# An antibody Fv against a phage tail assembly protein

The starting design is an antibody Fv whose heavy and light variable domains sit against a mostly helical surface of a phage tail assembly protein from Enterobacterales. Every structure and effect on binding here is a computed prediction, presumably a reasonable guess, and none is a measurement.

Target: MQFTETGTLAYGVQHNGVIHRDFEIRLQTVGDEIEVVAEVGSDIVDANFTVHLLARTLLRLGSIPAEEITPELLKDNLIYEDYTALLKAGRGAKKKLMDMKNGSETTDSTASSSASSDSLKPTSDA

Starting design: VH: EVQLLESGGGLVQPGGSLRLSCAASGFTFSNNGMSWVRQAPGKGLEWVSAISATGLLIYYADSVKGRFTISRDNSKNTLYLQMNSLRAEDTAVYYCAKDELDLDYWGQGTLVTVSS VL: DIQMTQSPSSLSASVGDRVTITCRASQSVAANLNWYQQKPGKAPKLLIYAADRLDSGVPSRFSGSGSGTDFTLTISSLQPEDFATYYCQQVHDRKNQTFGQGTKVEIK

This is the structural model for those sequences.
């Protein structure tokens, strides 16, 4: 299982005449970076690169079929405020994971000096 | 606890070279990007370079392009900055930082002085 | 390059004061804006990421706001440990992730 963040876009993305606002986004992996570099090159570090990453990490956007959540769909339909919301959600998910590991959460009853923990790795199929 | 420890600073003449190291612990180094940031004495922060977790994305400030090379060895949890053709304006405290679009953990810094 | 201009360059304030620091980008950086605090002789510390999200462990008297080109860091009631220099940083342009010049907050 992988950690995700959910939310609702302010404006939503239009797909086949329907506005989709509910989203679920997963943590970016090193594999996502590798694949996007293969698609757009390593010299592109702008919104286009970021949209390609979002297209890979968006697990759900309303009822849009996953294979149709493409960089083109997002570039053509994602309002700037919603683009910003997705970025914040991805960064927030990473921060939550970091906070849930030992050493970043205050747990007075057990291990206040614990350096690290990987026990918070959820299953990937949930 | 996340810890970052820079080393390799010192006094060097203009045109010389230095290699900085940053030893990382307390987090999965290979899953995180890294940056170098410098601060000249009495001055503000200047971003120098960044490298992604995989090393596939590497960026440099214009002021150091062609002279500095960022690299990482994920098997040793170590970040490097190779500094060549050093100039007086490169004199600064150099920080390494964990970089996930924000610099949430910083080392203590290592001083590089470029002086005749 | 995206230039980041902070205002004011310095200010004097008393404990308990509300302090506001602004940061202006020369072009839109969306919400890709971070704030850092640095005390003399110390490394910087992240306060705010993504313009308005508080980093873990940062006191709630700190807040950030803004998007696009205009951003604000607010300290609602200044404490003795808040006398420091504050920097904004844009990370919109990954090729040149510029800092503002800094704002020094001094005791009045």
């Amino acid at each position: 299982m992988q950690f995700t963040e959910t939310g609702t876009l302010a404006y939503g993305v239009q797909h086949n005449g329907v506005i989709h606002r509910d989203f679920e986004i997963r943590l970016q992996t090193v594999g996502d970076e590798i694949e996007v570099v293969a698609e757009v090159g390593s010299d592109i570090v702008d919104a286009n690169f970021t949209v390609h990453l979002l297209a890979r990490t968006l697990l759900r956007l309303g009822s849009i079929p996953a294979e149709e959540i493409t960089p083109e769909l997002l570039k053509d339909n994602l309002i700037y405020e919603d683009y910003t919301a997705l970025l914040k959600a991805g960064r927030g998910a990473k921060k939550k994971l970091m906070d849930m590991k030992n050493g970043s959460e205050t747990t007075d009853s057990t291990a206040s000096s614990s350096a690290s923990s990987d026990s918070l790795k959820p299953t990937s199929d949930a | 606890e996340v810890q970052l420890l820079e080393s390799g600073g010192g006094l060097v003449q203009p045109g010389g070279s230095l290699r900085l190291s940053c030893a990382a612990s307390g987090f999965t180094f290979s899953n995180n990007g890294m940056s170098w940031v410098r601060q000249a004495p009495g001055k503000g922060l200047e971003w120098v370079s960044a490298i992604s977790a995989t090393g596939l994305l590497i960026y440099y400030a214009d002021s150091v392009k062609g002279r500095f090379t960022i690299s990482r060895d994920n098997s040793k949890n170590t970040l490097y900055l190779q500094m060549n053709s050093l100039r007086a304006e490169d004199t600064a405290v150099y920080y390494c930082a964990k970089d996930e679009l924000d610099l949430d953990y910083w080392g203590q810094g290592t001083l590089v002085t470029v002086s005749s | 390059d995206i230039q980041m201009t902070q205002s004011p360059s310095s200010l004097s304030a008393s404990v308990g004061d509300r302090v506001t620091i602004t940061c202006r980008a020369s072009q839109s950086v969306a919400a890709n804006l971070n704030w850092y605090q640095q005390k003399p002789g110390k490394a910087p510390k992240l306060l705010i990421y993504a313009a308005d999200r508080l980093d873990s462990g940062v006191p709630s008297r700190f807040s950030g706001s803004g998007s696009g080109t205009d951003f604000t860091l607010t300290i609602s009631s200044l404490q003795p440990e808040d006398f420091a220099t504050y920097y904004c940083q844009q990370v919109h342009d990954r090729k040149n992730q510029t800092f503002g010049q800094g704002t020094k907050v001094e005791i009045k």

Binder residues carry H: or L: for the heavy or light chain, and target residues have no prefix. Numbering is sequential along each chain.

CDR-H2 lies on a largely nonpolar patch of V30, I34, V37, V45 and F49, with hydrogen bonds to E33. CDR-H3 and CDR-L2 face a positively charged helix bearing K88, R91, K94 and K95. Each trial is compared with the baseline, the best design so far.

## H:D102->S

What is the verdict on H:D102->S? Highly detrimental, by prediction. In CDR-H3, H:D102 forms salt bridges with both R91 and K95, and with serine there the complex can no longer be modelled with confidence. A short, neutral hydroxyl presumably cannot replace a carboxylate serving two positive charges. The aspartate stays.

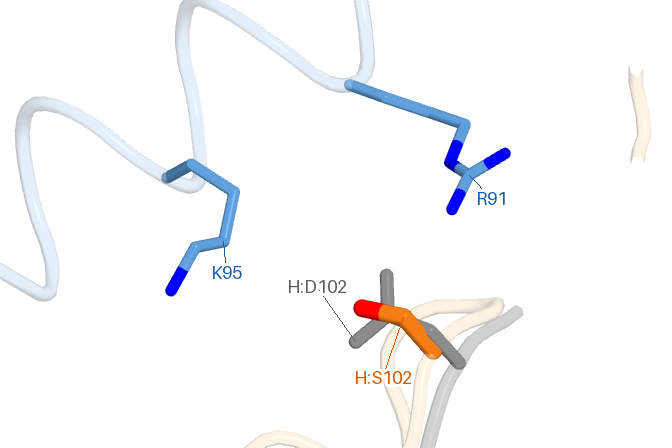
H:D102->S beside R91 and K95, with the old side chain gray, the new one orange and target residues blue. Throughout, dashed lines are the polar contacts of just the one model drawn; only those that persist from model to model count as bonds in the text.

## L:D52->H

Does the L:D52->H variant bind less or more avidly than the baseline? Far less avidly, the prediction says. This CDR-L2 aspartate pairs with K88, whereas the histidine variant has no reliable placement on the target. A bulkier ring with no negative charge is probably a poor partner for lysine, and the baseline stands.

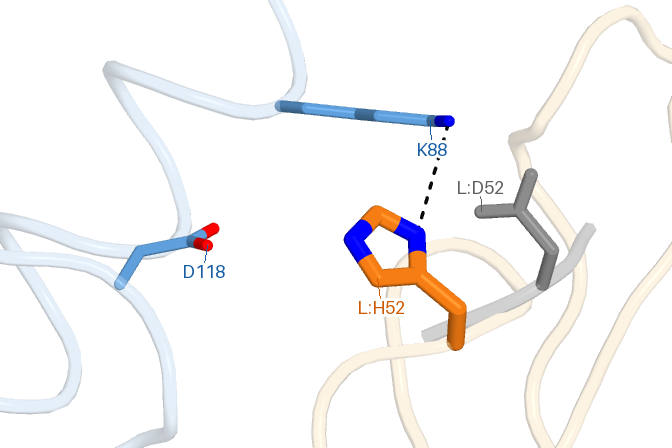
L:D52->H with K88 and D118.

## H:S52->N, H:L56->E, H:D102->G and L:D52->T

What do these four replacements do to binding? They are predicted to impair it severely. In the baseline, H:S52 hydrogen-bonds to E33, H:L56 rests on I34, and the two aspartates pair with the basic helix. The variant's position is too uncertain for new contacts to be read. Losing both aspartates is a likely cause, given the earlier trials, but blame cannot be apportioned. None is kept.

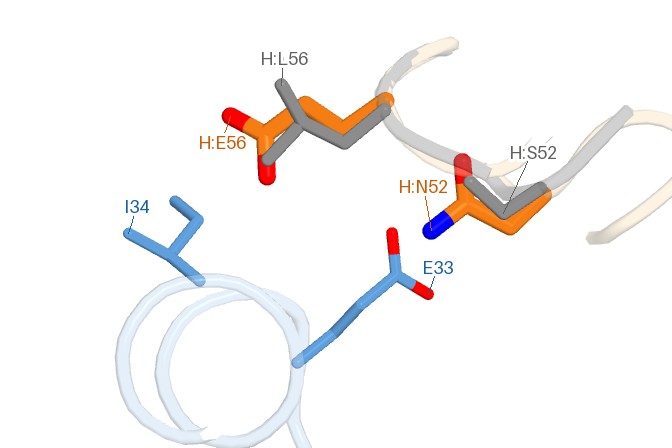
H:L56->E and H:S52->N near E33 and I34, with the variant laid onto the baseline's pose.

## L:Y49->F

Does L:Y49->F help or hurt? Neither, as modelled. This framework tyrosine lies against R91 and K95, and phenylalanine does the same, although the binder shifts. The ring seems to do the work, with little owed to the hydroxyl. The baseline keeps tyrosine.

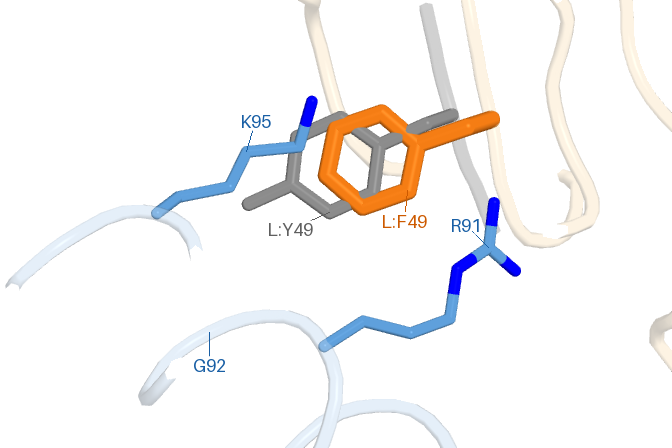
L:Y49->F with R91, G92 and K95.

## L:R53->L

And the verdict on L:R53->L? Beneficial for predicted binding. The CDR-L2 arginine leans on K88 and hydrogen-bonds to its backbone. Leucine gives up the bond but keeps the packing as the binder resettles. It probably gains by taking a positive charge away from a positive helix while still covering the lysine's hydrocarbon stem. This becomes the baseline.

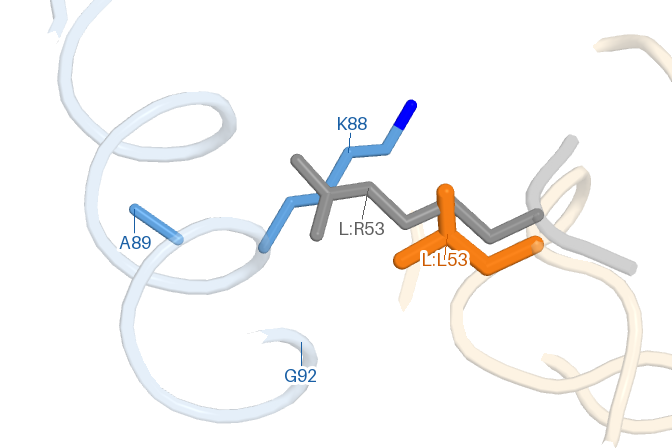
L:R53->L with K88, A89 and G92.

## H:S30->Y

Is the target held less or more avidly with H:S30->Y? About equally, by prediction. Serine at this CDR-H1 position only grazes V30, and the much larger tyrosine does no more. As the binder moves, H:L57 and H:Y59 gain contact with V45, while L:R94 loses hold of D46. Bulk at this edge apparently buys little, and serine stays.

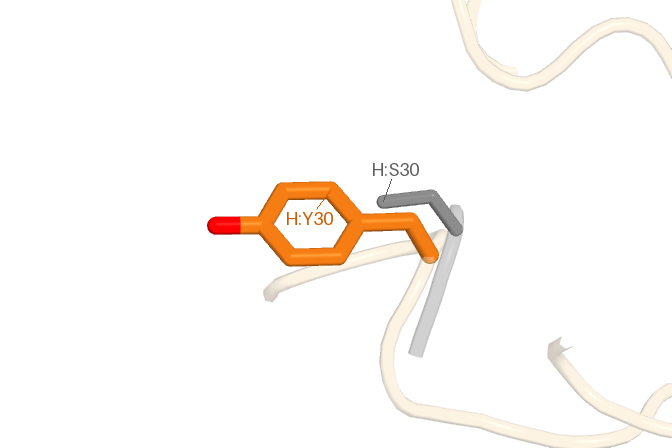
H:S30->Y, with no target residue near enough to be drawn.

## L:A50->L

How does L:A50->L affect binding? It is predicted to enhance it. Alanine in CDR-L2 touches only K88, while leucine also reaches L87, plausibly filling nonpolar space along the helix.

The binder shifts as well. H:D104 gains a salt bridge with R91 and H:E100 settles against that arginine, though H:K98 brings a like charge near it. Backbone hydrogen bonds from H:L101 to R91 and from L:R94 to D46 disappear. The leucine is carried forward.

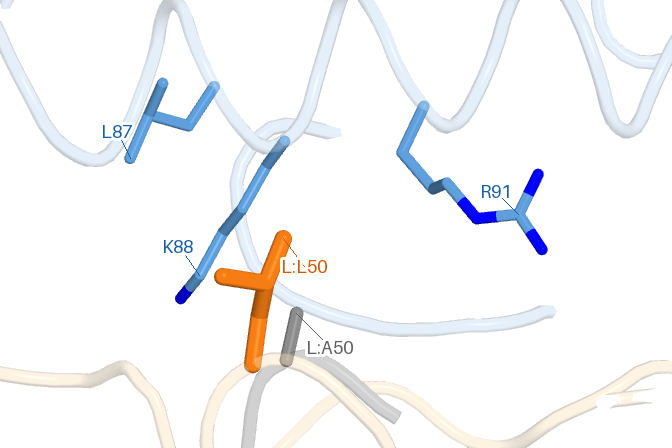
L:A50->L with L87, K88 and R91.

## H:S52->N

Does H:S52->N, now on its own, help or hurt? It hurts predicted binding. Asparagine hydrogen-bonds to E33 just as serine does, but neighboring H:T54 loses its own bond to E33, and H:N31 loses a backbone hydrogen bond with K94. The larger amide may disturb the fit of CDR-H2 around the glutamate. Serine is retained.

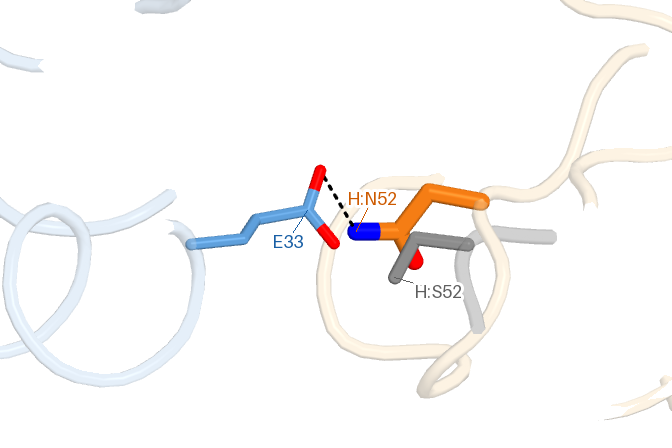
H:S52->N beside E33.

## L:A30->V

What verdict does L:A30->V receive? Beneficial, according to the prediction. Alanine in CDR-L1 already rests on Y80. Valine keeps that contact and, with the binder repositioned, adds a backbone hydrogen bond to it. Valine's side chain cannot form such a bond, so its branched shape may help by seating the loop better. Valine joins the baseline.

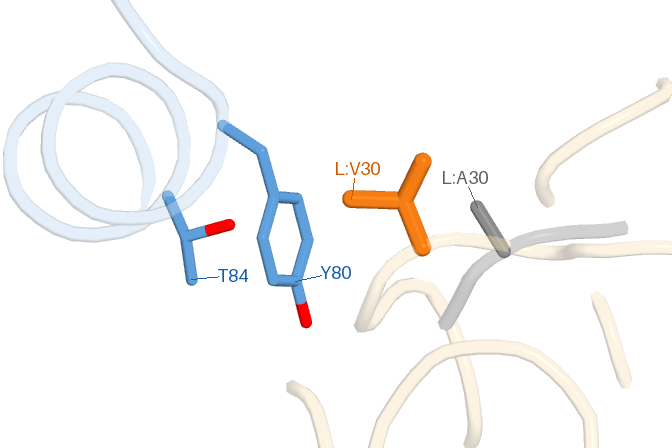
L:A30->V with Y80 and T84.

## H:D104->N, L:V30->T, L:D52->E and L:D93->I

With these four replacements, is binding less or more avid? It is computed to be far less avid. In CDR-H3, H:D104 bridges R91 and K95, but asparagine finds no stable partner. L:T30 still touches Y80, without the backbone hydrogen bond. L:E52 preserves the salt bridge with K88 and also lies against it. In CDR-L3, isoleucine removes a like charge near D46 but makes no lasting contact.

The shifted binder also brings H:K98 near K94 and H:E100 near E33, both like-charge pairs. The lost H:D104 bridges are a reasonable suspect, though no replacement is isolated. All four are dropped.

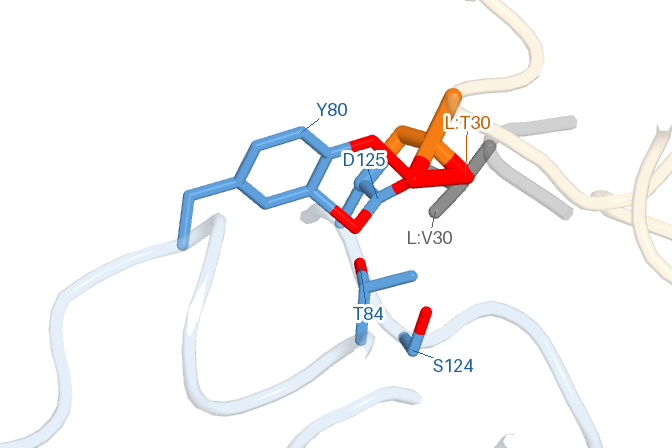
L:V30->T with Y80, T84, S124 and D125.

## H:E100->P

What does H:E100->P do to binding? It impairs it in the model. The CDR-H3 glutamate pairs with K94 and lies against R91, while proline keeps no consistent contact. The binder moves, and H:D104 loses its bridge to R91, although hydrogen bonds appear from L:N32 to R91 and from L:K95 to the backbone of D43. Either the missing charge or proline's constraint on the loop could be responsible. Glutamate stays.

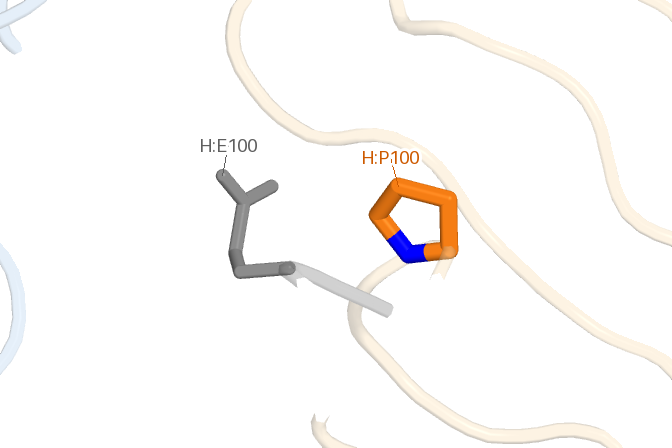
H:E100->P, with the old binder laid onto the new pose and no target residue near enough to be drawn.

## H:N32->D, L:Y49->F, L:D55->F and L:H92->D

Do these four help or hurt? Together they help predicted binding. In CDR-H1, H:D32 turns a hydrogen bond with K94 into a salt bridge. L:F49 covers G92 and K95, where tyrosine covered R91 and K95. In CDR-L2, L:F55 trades a salt bridge with K95 for packing against it. L:H92, in CDR-L3, only brushes D46, and the aspartate replacing it has no regular partner.

In the new arrangement, H:D99 pairs with K95 and H:D102 makes a backbone hydrogen bond with it. H:E100 leaves R91 and K94 and sits near the like charge of E33. Plausibly, K95 benefits from aromatic cover while the heavy chain satisfies its charge. No single replacement can take the credit, and L:Y49->F alone was neutral on an earlier baseline. All four are carried forward.

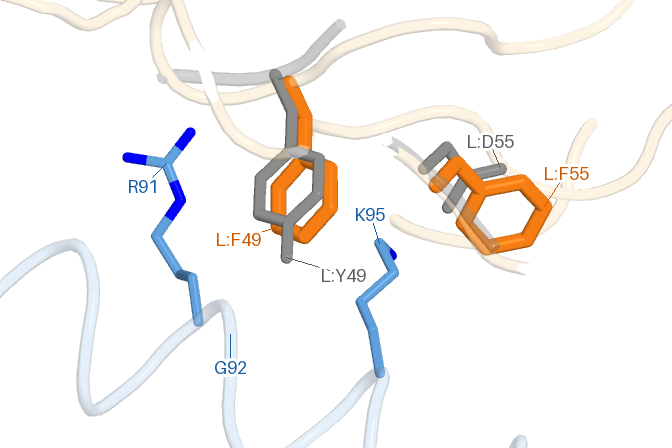
L:Y49->F and L:D55->F with R91, G92 and K95.

## H:T54->S

What is the verdict on H:T54->S? Neutral, by prediction. This CDR-H2 threonine hydrogen-bonds to E33 and touches V30 and I34. Serine keeps the bond and loses the nonpolar contacts, suggesting that the methyl group contributes little. The baseline keeps threonine.

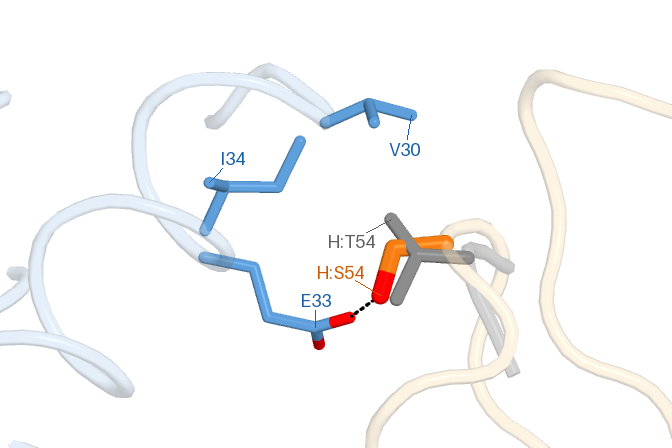
H:T54->S with V30, E33 and I34.

## L:L50->D

Does the L:L50->D variant bind less or more avidly? Far less avidly, as modelled. Leucine by now lies across L87, K88 and R91. Aspartate still touches K88, makes a backbone hydrogen bond with it and gains a salt bridge with R91. Yet it gives up the packing against L87 and R91, and as the binder shifts, H:F27 loses M98. With leucine outdoing both alanine and aspartate, this spot seems to need nonpolar bulk more than charge. Leucine stays.

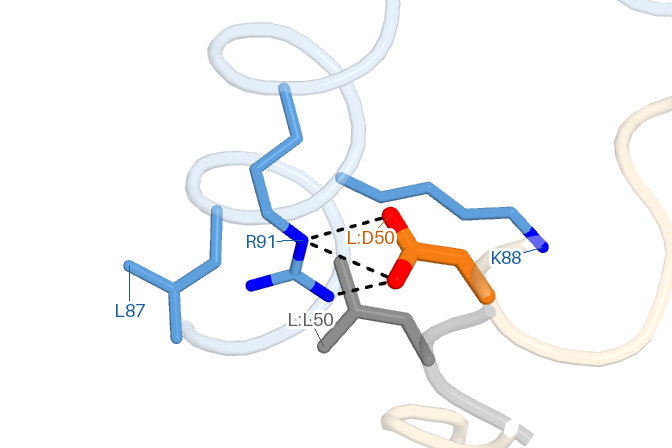
L:L50->D with L87, K88 and R91.

## What this target wants

The best design carries H:N32->D, L:A30->V, L:Y49->F, L:A50->L, L:R53->L, L:D55->F and L:H92->D. It is predicted to bind far better than the start, with a confidently modelled interface.

Final design: VH: EVQLLESGGGLVQPGGSLRLSCAASGFTFSNDGMSWVRQAPGKGLEWVSAISATGLLIYYADSVKGRFTISRDNSKNTLYLQMNSLRAEDTAVYYCAKDELDLDYWGQGTLVTVSS VL: DIQMTQSPSSLSASVGDRVTITCRASQSVVANLNWYQQKPGKAPKLLIFLADLLFSGVPSRFSGSGSGTDFTLTISSLQPEDFATYYCQQVDDRKNQTFGQGTKVEIK

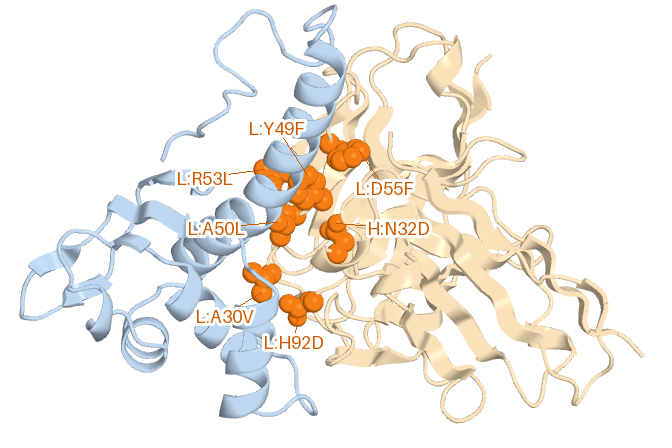
The whole final complex, with the target pale blue, the binder pale orange and side chains that differ from the start as orange spheres.

The predictions favor meeting the basic helix with both negative charge and nonpolar cover. Carboxylates at H:D102 and L:D52 pair with R91 and K88, and these have the clearest support from single replacements. H:D32 serves K94, while H:D99 and H:D104 serve K95. Leucines at L:50 and L:53 cover the helix around K88, and aromatic rings at L:49 and L:55 lie against K95, though the evidence for L:F55 and H:D32 comes only from a combined change. Valine is preferred to alanine at L:30, even though its Y80 contact is not among those of the final model.

On the other patch, the predictions favor small hydroxyl side chains at H:52 and H:54 for E33, while H:L56, H:L57 and H:Y59 cover the nonpolar surface around I34, V37 and V45. They argue against removing the charge at H:102 or L:52, or placing asparagine at H:52, proline at H:100 or arginine at L:53. They also warn against aspartate at L:50, where a new salt bridge does not appear to make up for lost packing.